Biochemist: What is the target?

Structural biologist: An archaeal PemK/MazF family toxin from a type II toxin-antitoxin system, possibly just one domain of it.

Biochemist: The target sequence is MKKMKDGIIYDQRDIVLIPFPYSDLTGSKQRPALVISNKELNITEDRICCLITSKISKEGIEIKKNSLETGNLPFRSFIKPHRLFTISNKIIKRKLCKINQSFHNKIITNINEYIK

The starting 64-residue minibinder is EMDVDGAYYLMQQDPNFVRRMLKKFIKYFRRLIRKAKKSGSPNAKELIKHYKGQIEYIRDYLAQ

Here is the predicted structure of the unmutated complex.
């Protein structure tokens, strides 16, 4: 199964912009999210993601400069390990940056604390 | 009040527009700091620290 014409495949550890369902129409419909799904799922159209927010959250895990393998983010932002959802790779708008493996492992550990 | 999470779409705009908008966000966070300092909110200290952090991230981004 393959994404057709644009050829862009979003993978684990990518921070991406997605259309966020059910948001009111306040002038922006795109939100940041972290792709956490691995290659077993990512050979399909589906991507499992965590939501990202720039607002303080007790459950949030801050994305620091040393959390990133490539790129940068302009706002102090937090991954919400309890806000999981599945989207199609084809609706992802673009890649913003990529987290490093060590930070990814930390995120997965935190997610597992909520579902194990 | 500005929706910072929704503003990530700025990453799709031309670099000059992105820089101008980020400078406006610095002013916005400064206003939020002043508002939090005047509030009786029990979480004012945490909010101020967070907004100062936002300004720091923006300035680091603009410096690259």
């Amino acid at each position: 199964m393959k994404k057709m014409k644009d050829g862009i495949i979003y993978d684990q550890r990518d921070i991406v912009l997605i259309p966020f369902p059910y948001s009111d129409l306040t002038g922006s419909k795109q939100r940041p999210a972290l792709v956490i799904s691995n290659k077993e799922l990512n050979i399909t159209e589906d991507r499992i993601c965590c939501l990202i927010t720039s607002k303080i959250s007790k459950e949030g895990i801050e994305i620091k400069k040393n959390s990133l393998e490539t790129g940068n983010l302009p706002f102090r932002s937090f991954i919400k390990p309890h806000r999981l959802f599945t989207i199609s790779n084809k609706i992802i708008k673009r890649k913003l940056c990529k987290i490093n493996q060590s930070f990814h492992n930390k995120i997965i550990t935190n997610i597992n604390e909520y579902i194990k | 009040e500005m929706d910072v999470d929704g503003a990530y779409y700025l990453m799709q705009q031309d670099p000059n527009f992105v820089r101008r908008m980020l400078k406006k966000f610095i002013k916005y966070f400064r206003r939020l700091i002043r508002k939090a300092k005047k509030s009786g909110s029990p979480n004012a200290k945490e909010l101020i620290k967070h907004y100062k952090g936002q300004i720091e991230y923006i300035r680091d981004y603009l410096a690259q």

Where does it sit?

Structural biologist: Mostly against target loops, including T53 to I56 and N72 to F78, with strand residues such as Q30, R31, R94 and L96 nearby. All structures and binding effects here are computed predictions, not measurements.

Biochemist: Following A7Y and E46W, how does the binder compare with the starting baseline?

Structural biologist: It is predicted to bind comparably, so the baseline stands. In helix 1, A7 touches target F75, while tyrosine finds no stable partner. In helix 3, W46 meets target I56 just as glutamate does. The extra bulk reaches nothing new.

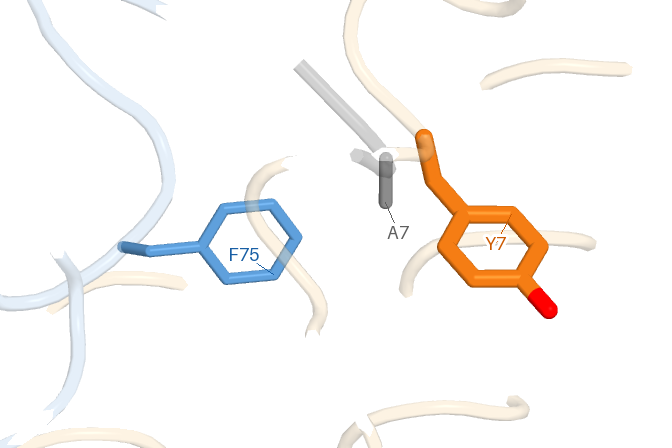
A7Y beside target F75, with the old side chain gray, the new one orange and target residues blue. Throughout, dashed lines are the polar contacts of just the one model drawn; the description keeps to bonds found in a majority of the models.

Biochemist: Would L22F with I58F leave binding unaffected?

Structural biologist: No, predicted binding drops sharply. L22 in helix 2 and I58 in helix 3 both contact target P74 and F75. F22 keeps only P74, F58 loses the backbone hydrogen bond to P74, and the binder shifts. The rings may crowd this loop, though neither mutation can be blamed individually.

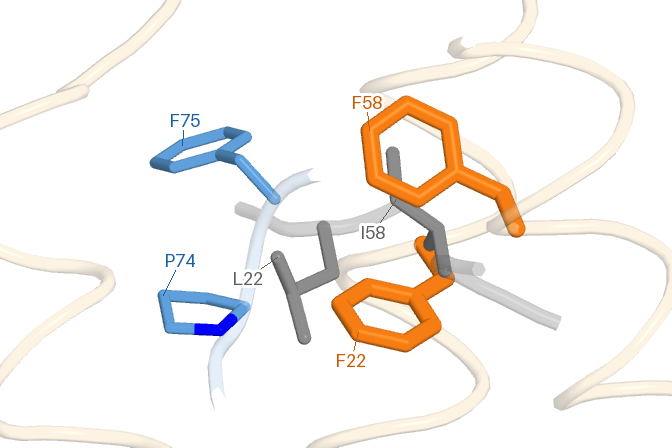
L22F and I58F with target P74 and F75.

Biochemist: Does the G6I, Q64T variant bind less well than the baseline?

Structural biologist: Yes, far less well in the prediction. G6 in helix 1 grazes target S28, Q30 and R31, whereas isoleucine holds no contact. At the binder's end, threonine loses Q64's hydrogen bond to target N72. Binder D5 and Y8 also lose contacts, so added bulk may unsettle helix 1, but the mutations' effects are inseparable.

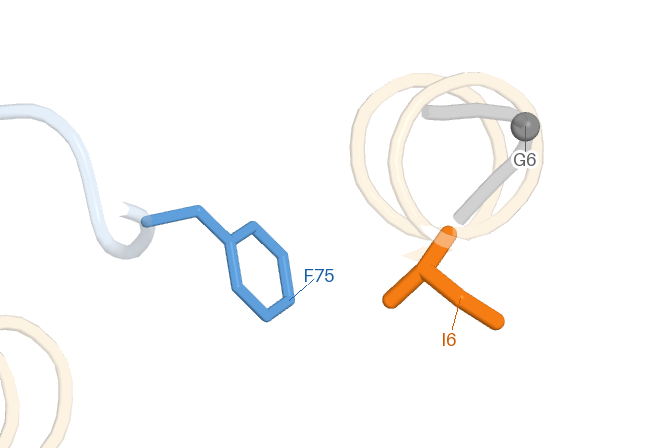
G6I and target F75, with the old binder laid onto the new pose.

Biochemist: How does N43D compare?

Structural biologist: Modelled binding is about the same, and the baseline stays. Neither side chain at this loop position engages the target, which probably explains why the added charge matters little.

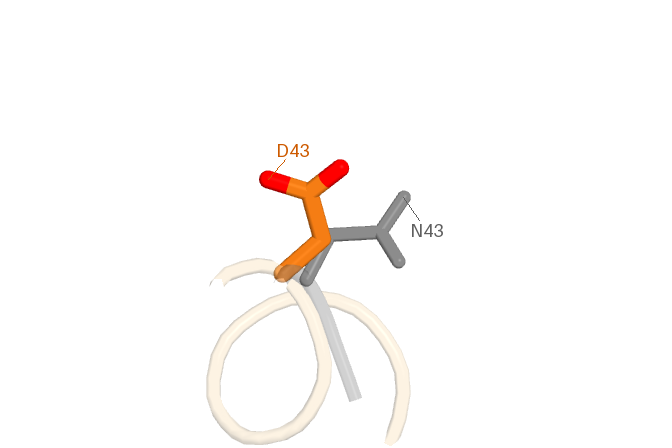
N43D, with no target residue close enough to draw.

Biochemist: Is binding unaffected by Q12G with Y57W?

Structural biologist: No, it is predicted to rise, and this becomes the baseline. Glycine in the loop after helix 1 gives up Q12's contacts with target L17 and Q30, and only brushes R94. In helix 3, tryptophan sacrifices Y57's hydrogen bonds to target E62 and I63, but keeps F75 and R76 and adds K64, K65 and L73. Binder D60 also gains a salt bridge to target K65. The broader ring plausibly helps, though the credit belongs to the pair.

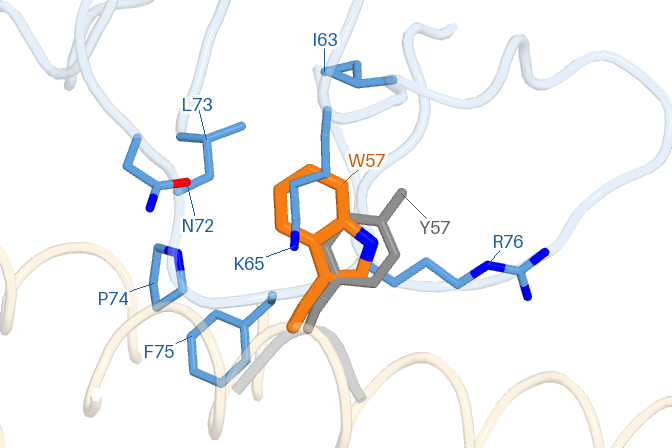
Y57W among target I63, K65, L73, F75 and R76.

Biochemist: Do Y9F and Y61F together weaken binding?

Structural biologist: No, the variant is expected to bind just as well, and the baseline is unchanged. Position 9 in helix 1 still meets target Q30, and position 61 in helix 3 still covers target N72, L73 and P74. The rings seem sufficient without their hydroxyls.

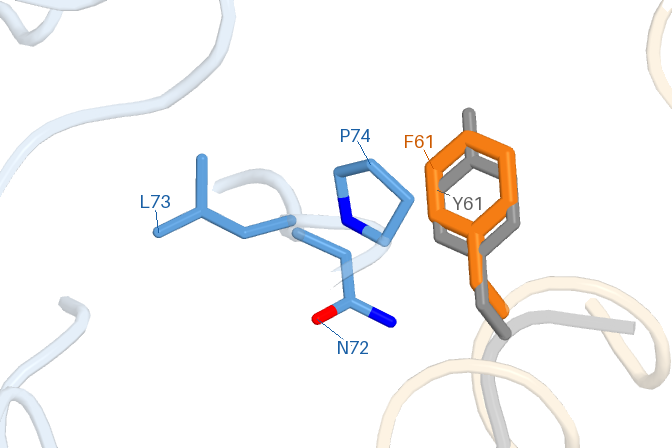
Y61F with target N72, L73 and P74.

Biochemist: Where do G12Y and H50F leave us?

Structural biologist: Level with the baseline in predicted binding, so neither is kept. Y12 reaches target Q30 and hydrogen-bonds to the backbone of K93 and R94. In helix 3, F50 retains target I56 and F78 and adds K55, but forfeits histidine's hydrogen bonds to S54 and R76. Gains and losses may cancel.

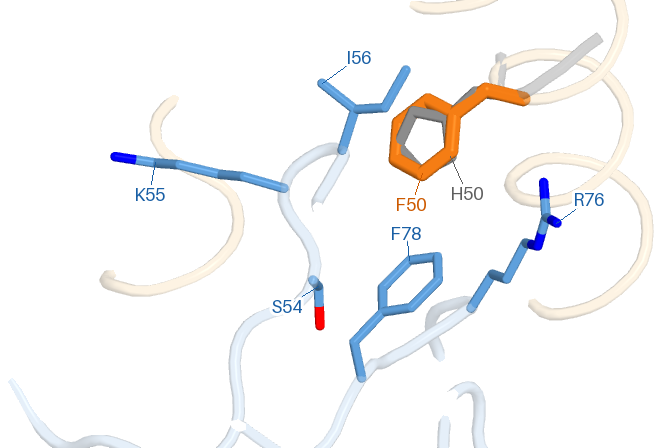
H50F with target S54, K55, I56, R76 and F78.

Biochemist: Would Y61F alone leave binding unaffected?

Structural biologist: Yes, essentially, by the prediction, and the baseline keeps Y61. Either ring lies against target N72, L73 and P74, suggesting that the hydroxyl contributes little.

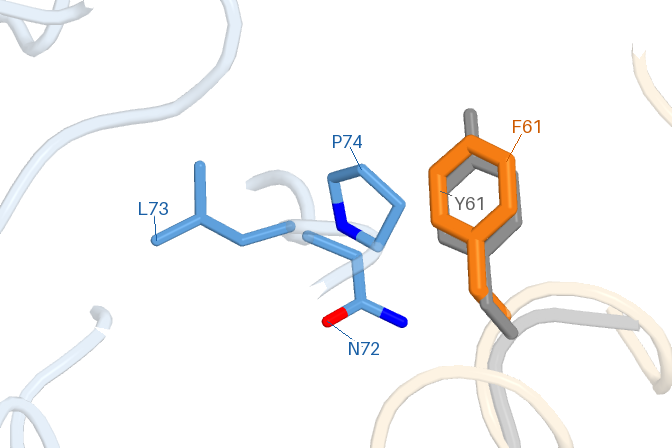
Y61F beside target N72, L73 and P74.

Biochemist: Does the D3Q variant bind less well?

Structural biologist: No, computed binding holds steady, and D3 stays. Near the binder's N-terminus, a salt bridge to target R31 gives way to a hydrogen bond with target K55, apparently an even exchange.

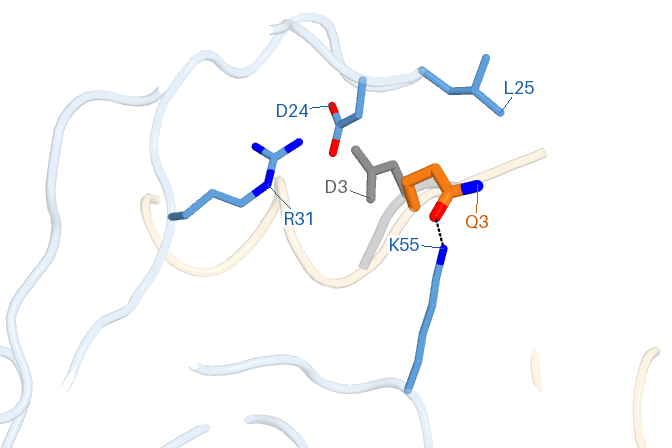
D3Q with target R31 and K55.

Biochemist: How does Y9F fare by itself?

Structural biologist: It is predicted to bind better and becomes the baseline. Tyrosine rests against target Q30, while phenylalanine only skims Q30 and L17. Binder Y8 leaves target L17, and both Y8 and M11 gain target L73. Removing the hydroxyl may let this region settle differently. The contacts don't explain why the gain is absent alongside Y61F.

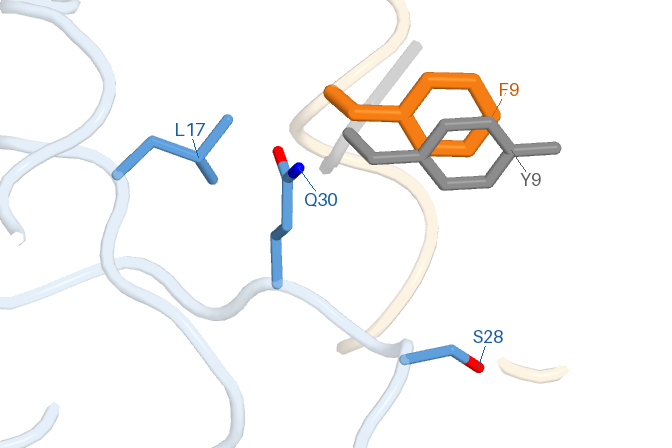
Y9F with target L17, S28 and Q30.

Biochemist: Would F25L leave binding as it is?

Structural biologist: No, modelled binding falls, so F25 stays. Leucine at this helix 2 position still touches target F75, but binder L22 loses target P74, and Y8 and M11 lose target L73. The larger ring probably supports the hydrophobic cluster around that loop.

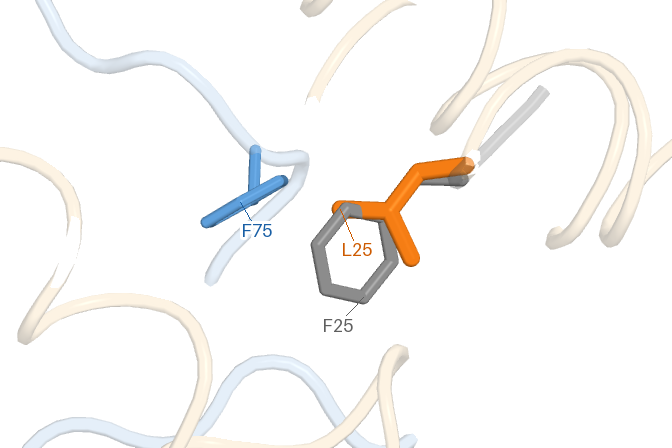
F25L beside target F75.

Biochemist: Is the G12E variant a weaker binder than the baseline?

Structural biologist: Yes, it is predicted to be weaker, and glycine remains. Glutamate adds a hydrogen bond to target Q30, but binder Y8 and M11 again lose target L73, which may outweigh it. Size alone seems an unlikely cause, since tyrosine is tolerated here alongside H50F.

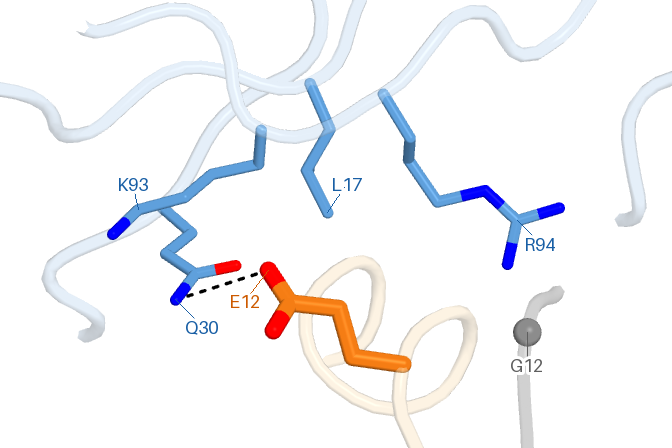
G12E with target L17, Q30, K93 and R94.

Biochemist: Following L22Q and F25L, how does the binder compare?

Structural biologist: Its predicted binding is far worse. Polar glutamine abandons L22's contacts with target P74 and F75, while L25 still reaches F75. Binder D5 also loses its hydrogen bond to target T53. Because F25L alone costs less, the comparison suggests that position 22 needs its hydrophobic side chain.

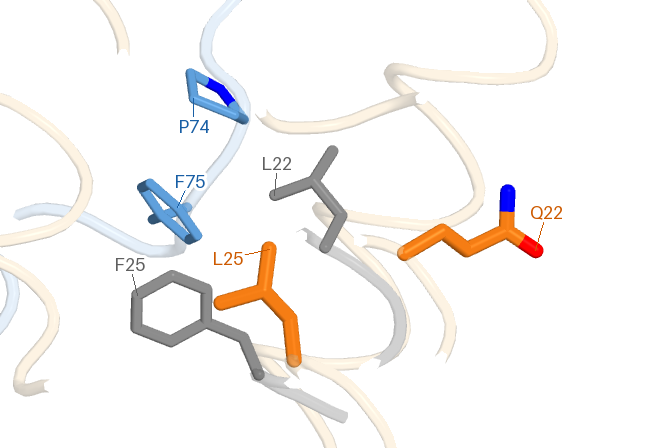
L22Q and F25L with target P74 and F75.

Biochemist: Is it true that D3E would make no difference?

Structural biologist: No, binding is expected to drop. In this baseline D3 only grazes target R31, and the longer glutamate has no lasting partner. Binder Y8 and M11 lose target L73 too, but the local contacts don't explain why.

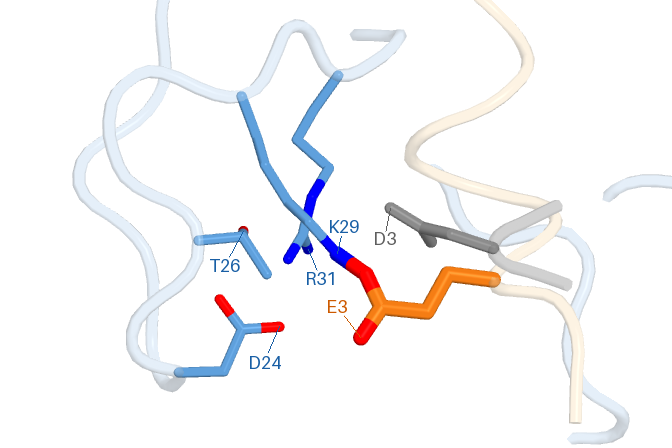
D3E with target D24, T26, K29 and R31.

Biochemist: Does D3K bind less well?

Structural biologist: No, about as well in the model, and aspartate stays. Lysine has no persistent target contact either. With glutamine and lysine both tolerated, negative charge appears dispensable here.

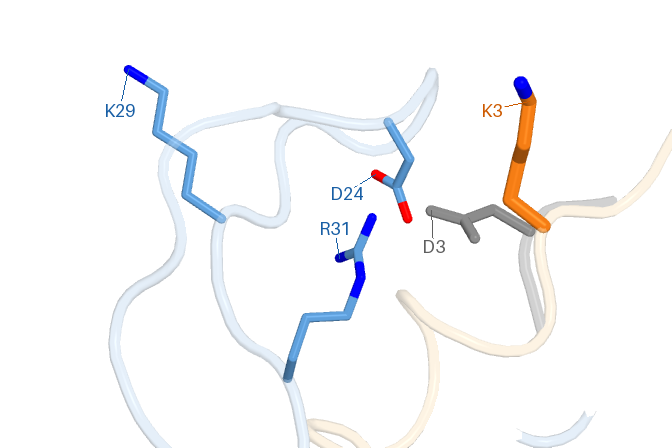
D3K with target D24, K29 and R31.

Biochemist: How does M11V compare?

Structural biologist: It is predicted to bind better and becomes the baseline. In the loop after helix 1, valine keeps methionine's contacts with target P74 and L96, drops L73, and gains a backbone hydrogen bond to R94. Binder F9's backbone also bonds to target R94, Y8 gains contact with S77, and W57 reaches I63. The compact side chain may let the backbone sit closer to the target strand.

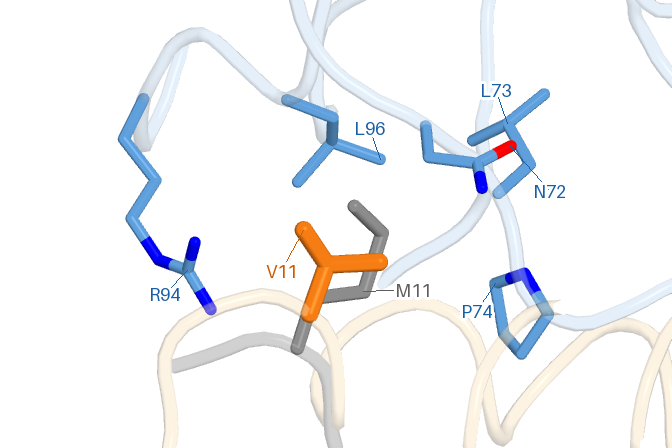
M11V with target L73, P74, R94 and L96.

Biochemist: Which design is best overall?

Structural biologist: The one carrying Y9F, M11V, Q12G and Y57W. It is predicted to bind far better than the start, with a confidently modelled interface.

Its sequence is EMDVDGAYFLVGQDPNFVRRMLKKFIKYFRRLIRKAKKSGSPNAKELIKHYKGQIEWIRDYLAQ

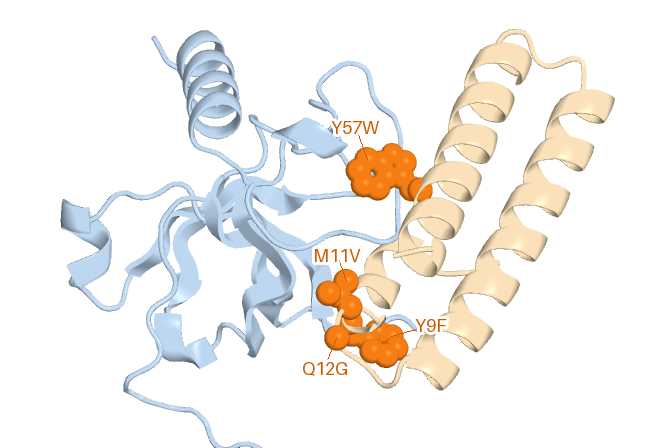
The final complex, target pale blue and binder pale orange, with side chains that differ from the start as orange spheres.

Biochemist: So what does this target want from a binder?

Structural biologist: The predictions favor a closely fitted hydrophobic surface around target L73, P74 and F75, formed by binder V4, A7, Y8, V11, L22, F25, W57, I58 and Y61. That means leucine at 22, an aromatic ring at 25 and 61, compact valine at 11, and phenylalanine nearby at 9. Tryptophan at 57 is favored together with glycine at 12.

Polar contacts surround that patch, although most are not probed individually. Binder D5 meets target T53 and S54, H50 and Q54 meet S54 and R76, and Y8 meets S77. Binder D60 pairs with target K65, Q64 with N72, and the backbone at 9 and 11 with R94.

The predictions argue against leucine at 25, especially with glutamine at 22, and against glutamate at 3 or 12. They also disfavor phenylalanines at both 22 and 58, and G6I combined with Q64T. Extra bulk at 7 and 46 together brings no modelled benefit.